Client: The target is a Barstar family protein from Cytophagales.

Target sequence: MNNLSICIPADFPEEFGVIKIDANKTKTLREFYEVMAEVFEFPDYFGFNLDSFDEMINDLSWIEDEKLAVYFENSESFLVNERNETKIITLLDMLDATCEDWKWMEEVDDELPKKSLLFGFSAGERIQDLLNKLS

Starting minibinder: EDLKELLLELLKELRQEYRKLLKEFKEILKVEFKEILRELRDENDGGPPSPSVKSEIVRDMKKEMRDFRKALRRERLELE

Structure prediction before any mutation:
């Protein structure tokens, strides 16, 4: 399954815990960071910016779950109030890289601590166009 | 209008080069950390390092990856 995909919750592998997020609650980058901080229980020193998010989502040592899928319902609203599309693409690119980096850890040594992340979005032309710009 | 199209193509090419550099950096890190793990096994009479040492290694690898991504992201934004 792709790191970032347009799908339905049932498409995620059975072993993944699915976290559903209403994208109407993530219309801006600030809202996105606030929701992610709550869902992933980010530490109090989280700075609500891309660099701080990169640090948090690539650590997750405080979470016991190993396999997590984040699913955005109502994807037409995902970051819809962000006027700078480059910031949206930068975030999506970082999400994809994070998923890939967690997979890469298994190649180094299979006894190292592991996490697996996937991100999904409900069907929509806007999110499809955004994801197409990653490649 | 032609300028906008040119800038969008340059941004796309910049992202592709960024991804290539990250991939090359990952391969270097993989080799380096596999050798570190091998040396640690030798120091432990061939036994694997403790769970706490393994966690430290993961943290260091992730930090190196993150620092490299952050540096490349800064250079890309300066060019844009």
């Amino acid at each position: 399954m792709n790191n970032l995909s347009i799908c339905i919750p049932a498409d995620f592998p059975e072993e993944f815990g699915v976290i559903k997020i209403d994208a109407n609650k993530t219309k801006t980058l600030r809202e996105f960071y606030e929701v992610m901080a709550e869902v992933f229980e980010f530490p109090d020193y989280f700075g609500f910016n891309l660099d701080s998010f990169d640090e948090m989502i690539n650590d997750l040592s405080w979470i016991e779950d190993e396999k997590l899928a984040v699913y955005f319902e109502n994807s037409e609203s995902f970051l819809v109030n962000e006027r700078n599309e480059t910031k949206i693409i930068t975030l999506l690119d970082m999400l994809d890289a994070t998923c890939e980096d967690w997979k890469w850890m298994e190649e180094v040594d299979d006894e190292l601590p592991k996490k697996s992340l996937l991100f999904g979005f409900s069907a929509g032309e806007r999110i499809q166009d955004l994801l197409n710009k990653l490649s | 209008e032609d300028l906008k199209e040119l800038l969008l193509e340059l941004l796309k090419e910049l992202r592709q080069e960024y991804r290539k550099l990250l991939k090359e950096f990952k391969e270097i890190l993989k080799v380096e950390f596999k050798e570190i793990l091998r040396e640690l096994r030798d120091e432990n009479d061939g036994g694997p390092p403790s769970p706490s040492v393994k966690s430290e290694i993961v943290r260091d690898m992730k930090k190196e990856m993150r620092d490299f991504r952050k540096a490349l992201r800064r250079e890309r934004l300066e060019l844009e």

Consultant: Every structure and outcome we discuss is computed, and none rests on a measured affinity.

Client: What does K34L do in the binder's first helix?

Consultant: It is predicted to be harmless, with no gain. Neither the starting design nor this variant has a reliable placement on the target, so the start remains the reference.

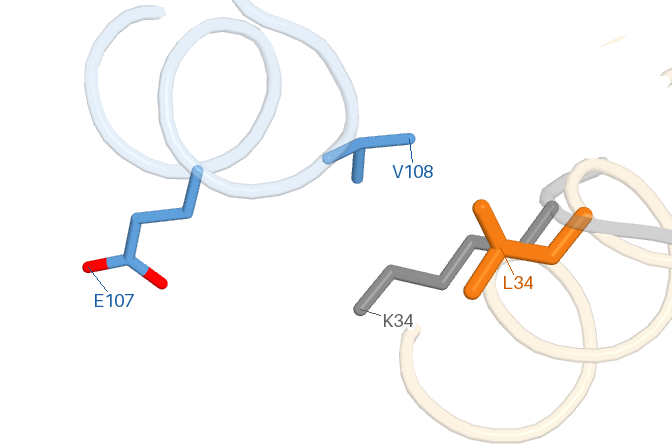
K34L near target Glu107 and Val108, with the old side chain gray, the new one orange and target residues blue. Only one of the repeated predictions is pictured each time, with dashes for its possible hydrogen bonds; only those that persist from model to model count as bonds in the text.

Client: What about K26R in the first helix, with K62N and R66F in the second?

Consultant: The variant scores level with the reference. Trading two positive charges for an amide and a ring leaves the docking unresolved, and nothing is kept.

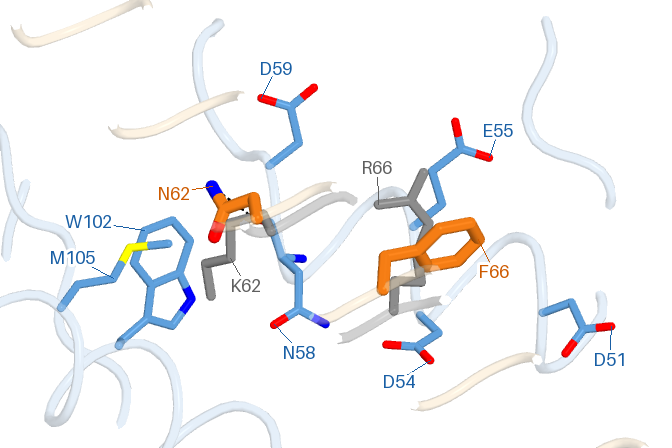
K62N and R66F near target Asp54, Glu55 and Asn58.

Client: And Y18F?

Consultant: It is predicted to be neutral. Removing this first-helix hydroxyl yields no dependable pose, so tyrosine stays.

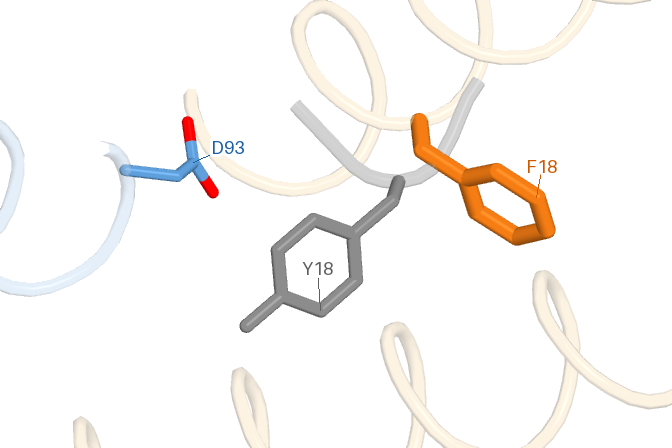
Y18F near target Asp93.

Client: How does R15E fare?

Consultant: It scores about the same. Reversing this first-helix charge leaves the placement uncertain, and the reference stands.

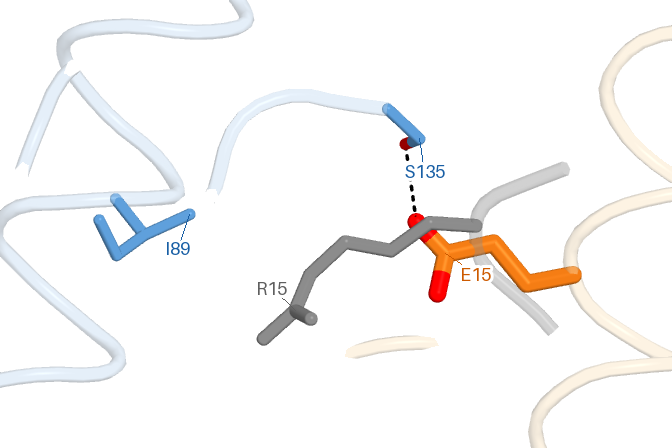
R15E near target Ile89 and Ser135.

Client: And K62R?

Consultant: Again, no change is predicted. Arginine preserves the charge without settling the pose, and is not adopted.

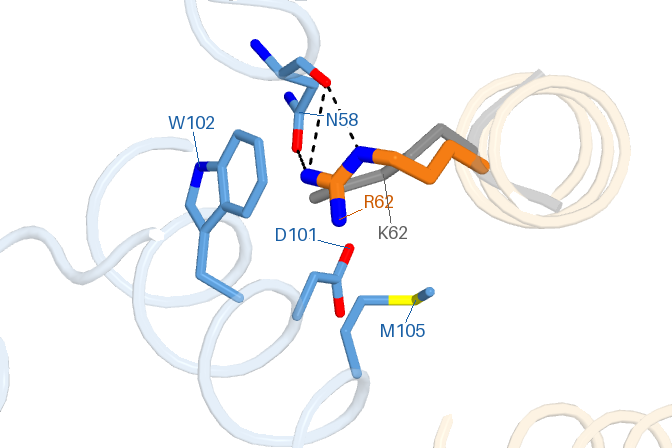
K62R near target Asn58, Trp102 and Met105.

Client: What about K34W, M61Y and K70Y?

Consultant: Together they are predicted to be harmful and are dropped. They add aromatic bulk across both helices, but there are no trustworthy contacts to explain the decline.

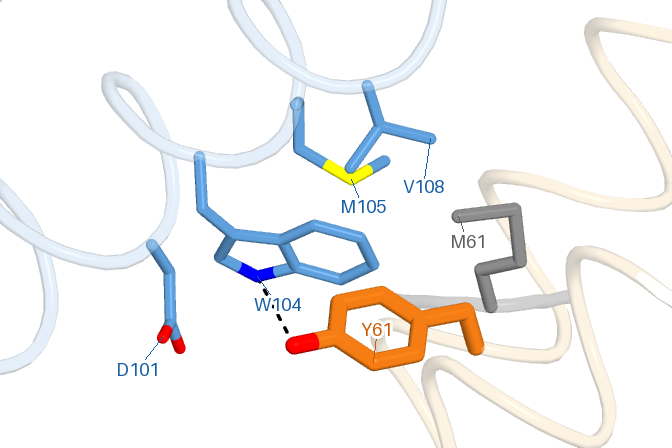
M61Y near target Trp104, Met105 and Val108.

Client: And K30Q with R69M?

Consultant: This pair scores below the reference and is discarded. Each helix loses a positive charge, which might matter against an acidic target, though the pose remains unresolved.

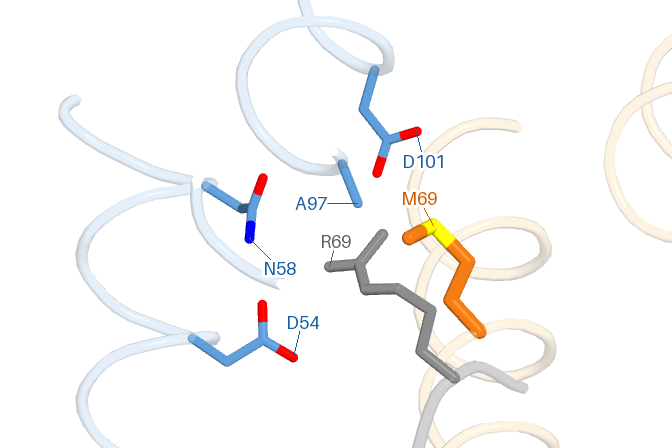
R69M near target Asp54 and Asp101.

Client: What happens with K26R, V58H and M65L?

Consultant: They are predicted to stabilize the complex and become the reference. A credible pose appears: binder Arg26 forms a salt bridge with target Asp101, hydrogen-bonds to the Ala97 backbone, and meets Trp104 through packing and a backbone hydrogen bond. From the second helix, His58 rests on target Met105, and Leu65 on Asp101 and Trp104. The two helices seem to supply complementary charge and nonpolar cover, though no replacement earns the credit alone.

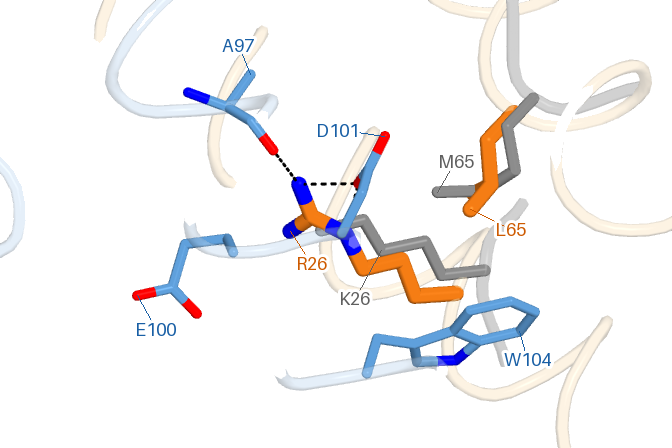
K26R and M65L near target Ala97, Asp101 and Trp104.

Client: How about K54L in the second helix and E80Q at the tail?

Consultant: The pair scores above the reference and replaces it. Binder Leu54 packs against the target's loop residue Glu111, where lysine made a salt bridge, while position 80 still only grazes target Thr86. Binder Arg41 switches from target Glu111 to Asp109, binder Pro48 gains contact with Glu111, and binder Arg76 loses its hydrogen bond to target Thr90. Packing along the loop may outweigh the lost polar contacts.

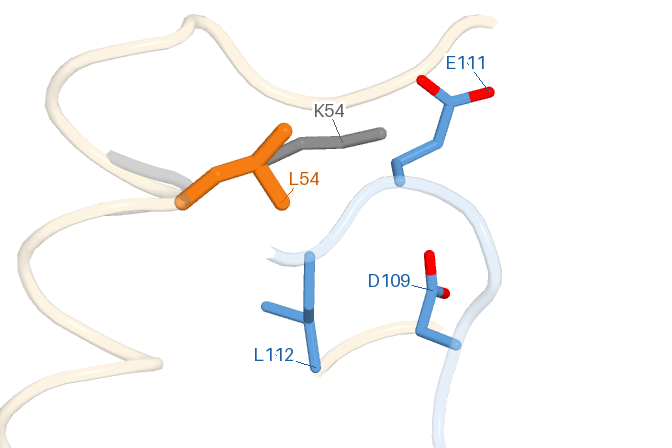
K54L near target Asp109, Glu111 and Leu112.

Client: What does R15F do?

Consultant: It is predicted to be helpful and is carried forward. The arginine lay against target Ile89 and hydrogen-bonded to the Lys133 backbone; phenylalanine contacts Ile89, Asp93 and Leu134. A flat hydrophobic ring probably suits this partly nonpolar patch. Binder Gln16 also gains a hydrogen bond to the target's Leu134 backbone, and binder Arg19 a salt bridge with target Asp96. Binder Arg73 trades its bridge with target Asp54 for packing on Thr90.

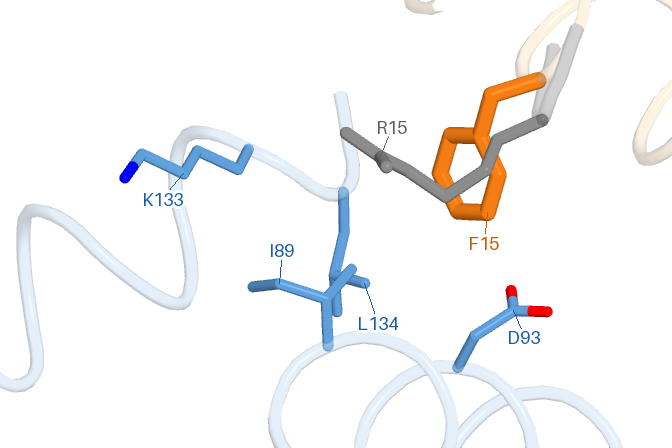
R15F near target Ile89, Asp93 and Leu134.

Client: And R26F, K62A and R66K?

Consultant: They are predicted to destabilize the complex severely and are rejected. No reliable pose survives. Binder Lys62 had touched target Asn58, Trp102 and Met105, and binder Arg66 lay against target Asp54 and Glu55. Phenylalanine cannot reproduce binder Arg26's salt bridge with target Asp101, a plausible cause, although the three changes are entangled.

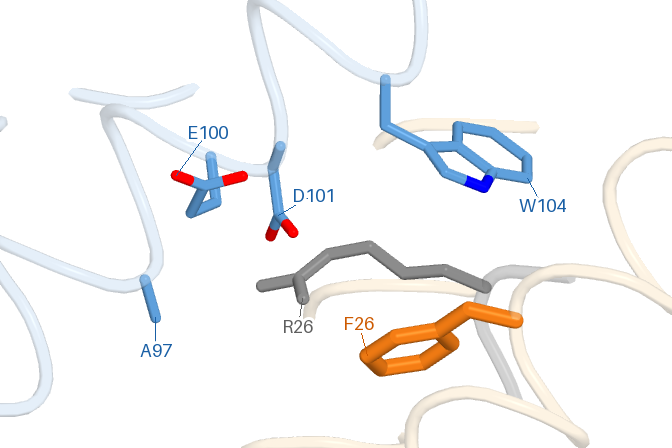
R26F near target Ala97, Asp101 and Trp104.

Client: What about K34Q, M61I and K62V?

Consultant: This variant scores above the reference and takes its place. Binder Gln34 hydrogen-bonds to the backbones of target Glu107 and Val108, where lysine bonded only to the former. Binder Ile61 retains target Trp104 and Met105 but loses Val108 and Leu112, and binder Val62 keeps only its packing against target Asn58.

Elsewhere, binder Lys30, Ile57 and Arg73 pick up target Glu107, Leu112 and Asp54, respectively, while binder Phe15 and Gln16 let go of target Leu134, and binder Arg26 loses its backbone bond to target Trp104. The amide's extra hydrogen bond may contribute, but its share is unknown.

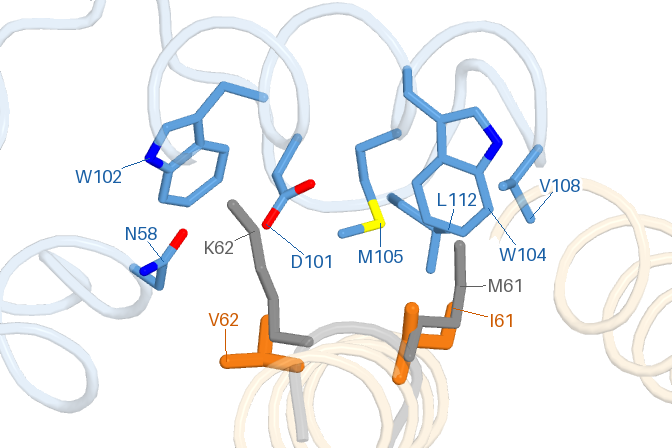
M61I and K62V near target Asn58, Trp104 and Met105.

Client: And L72Q in the second helix?

Consultant: It is predicted to be helpful and joins the reference. Neither side chain touches the target consistently, so contacts do not explain the gain.

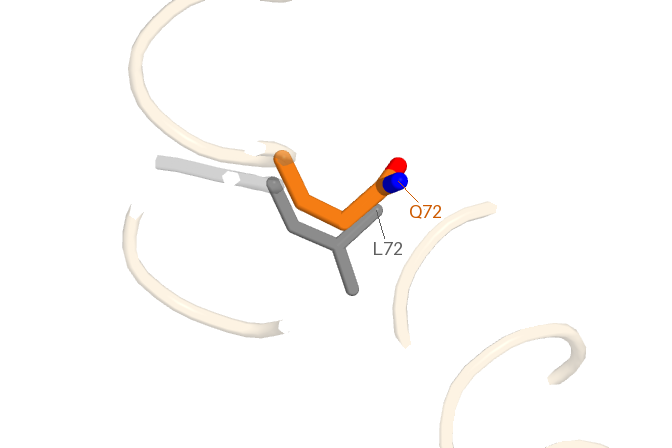
L72Q, with no target residue close enough to draw.

Client: How do Y18K and L65V fare?

Consultant: They score below the reference and are left out. Binder Lys18 gains a salt bridge with target Asp93, which tyrosine only brushed, but binder Val65 keeps target Trp104 while losing Asp101. The shorter valine may fill that space less well, and the new bridge does not rescue the pair.

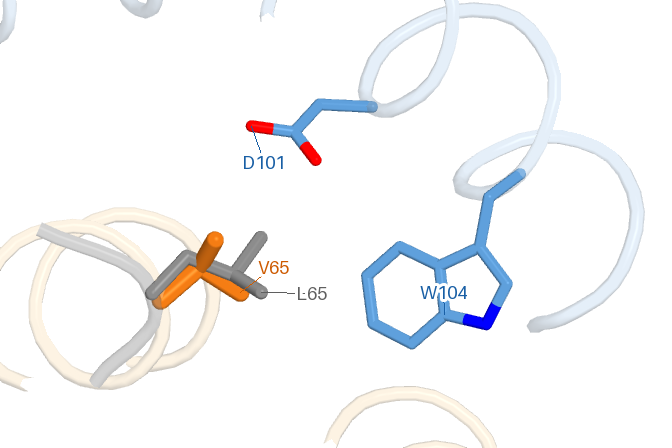
L65V near target Asp101 and Trp104.

Client: What about R19L with K70E?

Consultant: The pair is predicted to be very harmful and is not kept. Binder Arg19 had a salt bridge with target Asp93 and a hydrogen bond to the Leu134 backbone; leucine makes no lasting contact. Binder Lys70 lay against target Asp51, whereas glutamate puts a negative charge near Asp54. The pose shifts, separating binder Arg66 from target Glu55, and binder Arg73 from target Leu50 and Asp51. Lost attraction and added repulsion probably both matter.

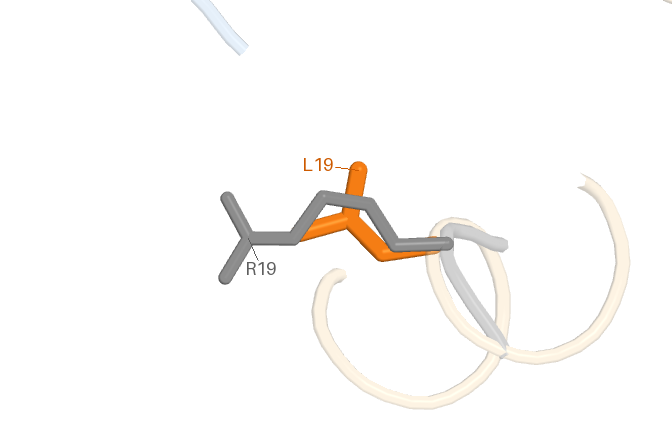
R19L, with the old binder laid onto the new pose and no target residue close enough to draw.

Client: And K30V with R66L?

Consultant: This variant scores far below the reference, which stays. The docking becomes unreliable. Binder Lys30 had packed against target Trp104, Glu107 and Val108, with a salt bridge to Glu107, while binder Arg66 lay along target Asp54 and Glu55. Shorter, uncharged side chains likely match these acidic patches poorly, though either replacement could dominate.

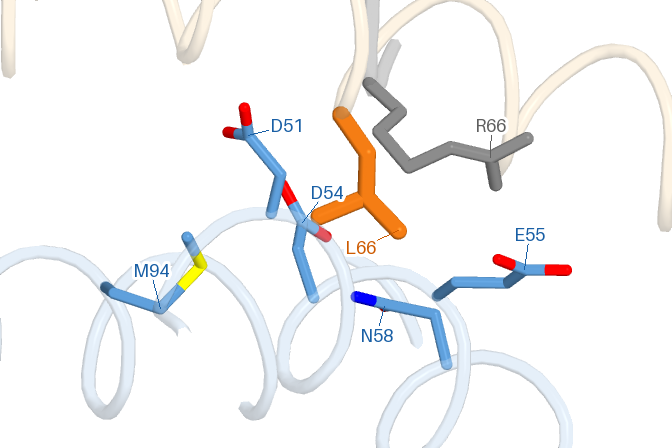
R66L near target Asp54 and Glu55, with the variant laid onto the earlier design's pose.

Client: What do Y18H and F33Y do?

Consultant: They are predicted to stabilize the complex and are retained. In the first helix, His18 gives up tyrosine's faint contact with target Asp93, and Tyr33 skims target Val108 just as phenylalanine did. These marginal contacts offer no clear explanation.

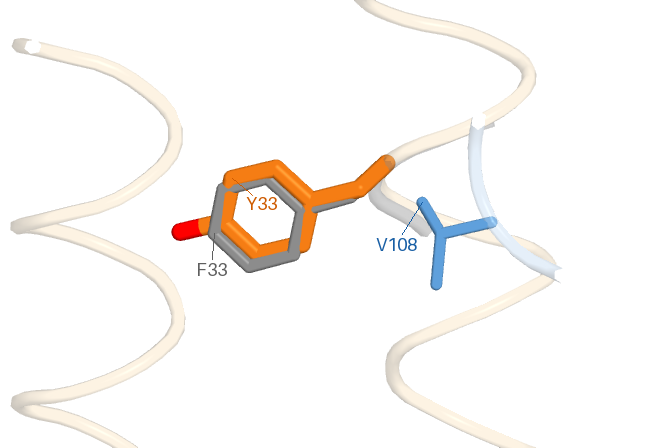
F33Y near target Val108.

Client: Which design comes out best?

Consultant: That variant, which scores far above the start and has a confidently predicted interface.

Final sequence: EDLKELLLELLKELFQEHRKLLKEFREILKVEYQEILRELRDENDGGPPSPSVLSEIHRDIVKELRDFRKAQRRERLELQ

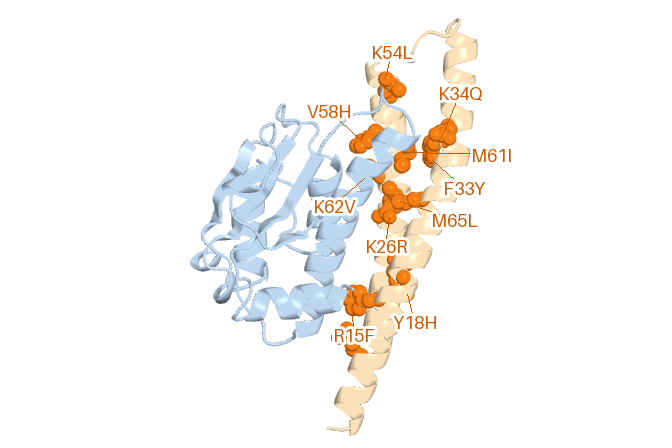
The final complex, with the target pale blue, the binder pale orange and side chains that differ from the start as orange spheres.

Client: What does this target want from a binder?

Consultant: The predictions favor nonpolar packing bordered by long, positively charged side chains. Binder Leu29, His58, Ile61 and Leu65 cover the area around target Trp104 and Met105. Binder Leu54 and Ile57 meet the target's loop at Glu111 and Leu112, and binder Gln34 offers an amide to the backbone just before it. Binder Phe15 supplies a ring near target Ile89, the only interface replacement whose predicted benefit is isolated.

Around this packing, binder Arg19 pairs with target Asp93, Arg26 with Asp101, Lys30 with Glu107, and Arg41 with Asp109 and Glu111. Binder Arg66, Arg69, Lys70 and Arg73 line the target's acidic stretch of Asp51, Asp54 and Glu55.

The predictions argue against hydrophobic replacements at binder positions 19, 26, 30 and 66, an acid at 70, and a shorter side chain at 65, though each warning comes from combined replacements. Charge is not favored everywhere: improved variants give it up at binder positions 15, 34, 54 and 62.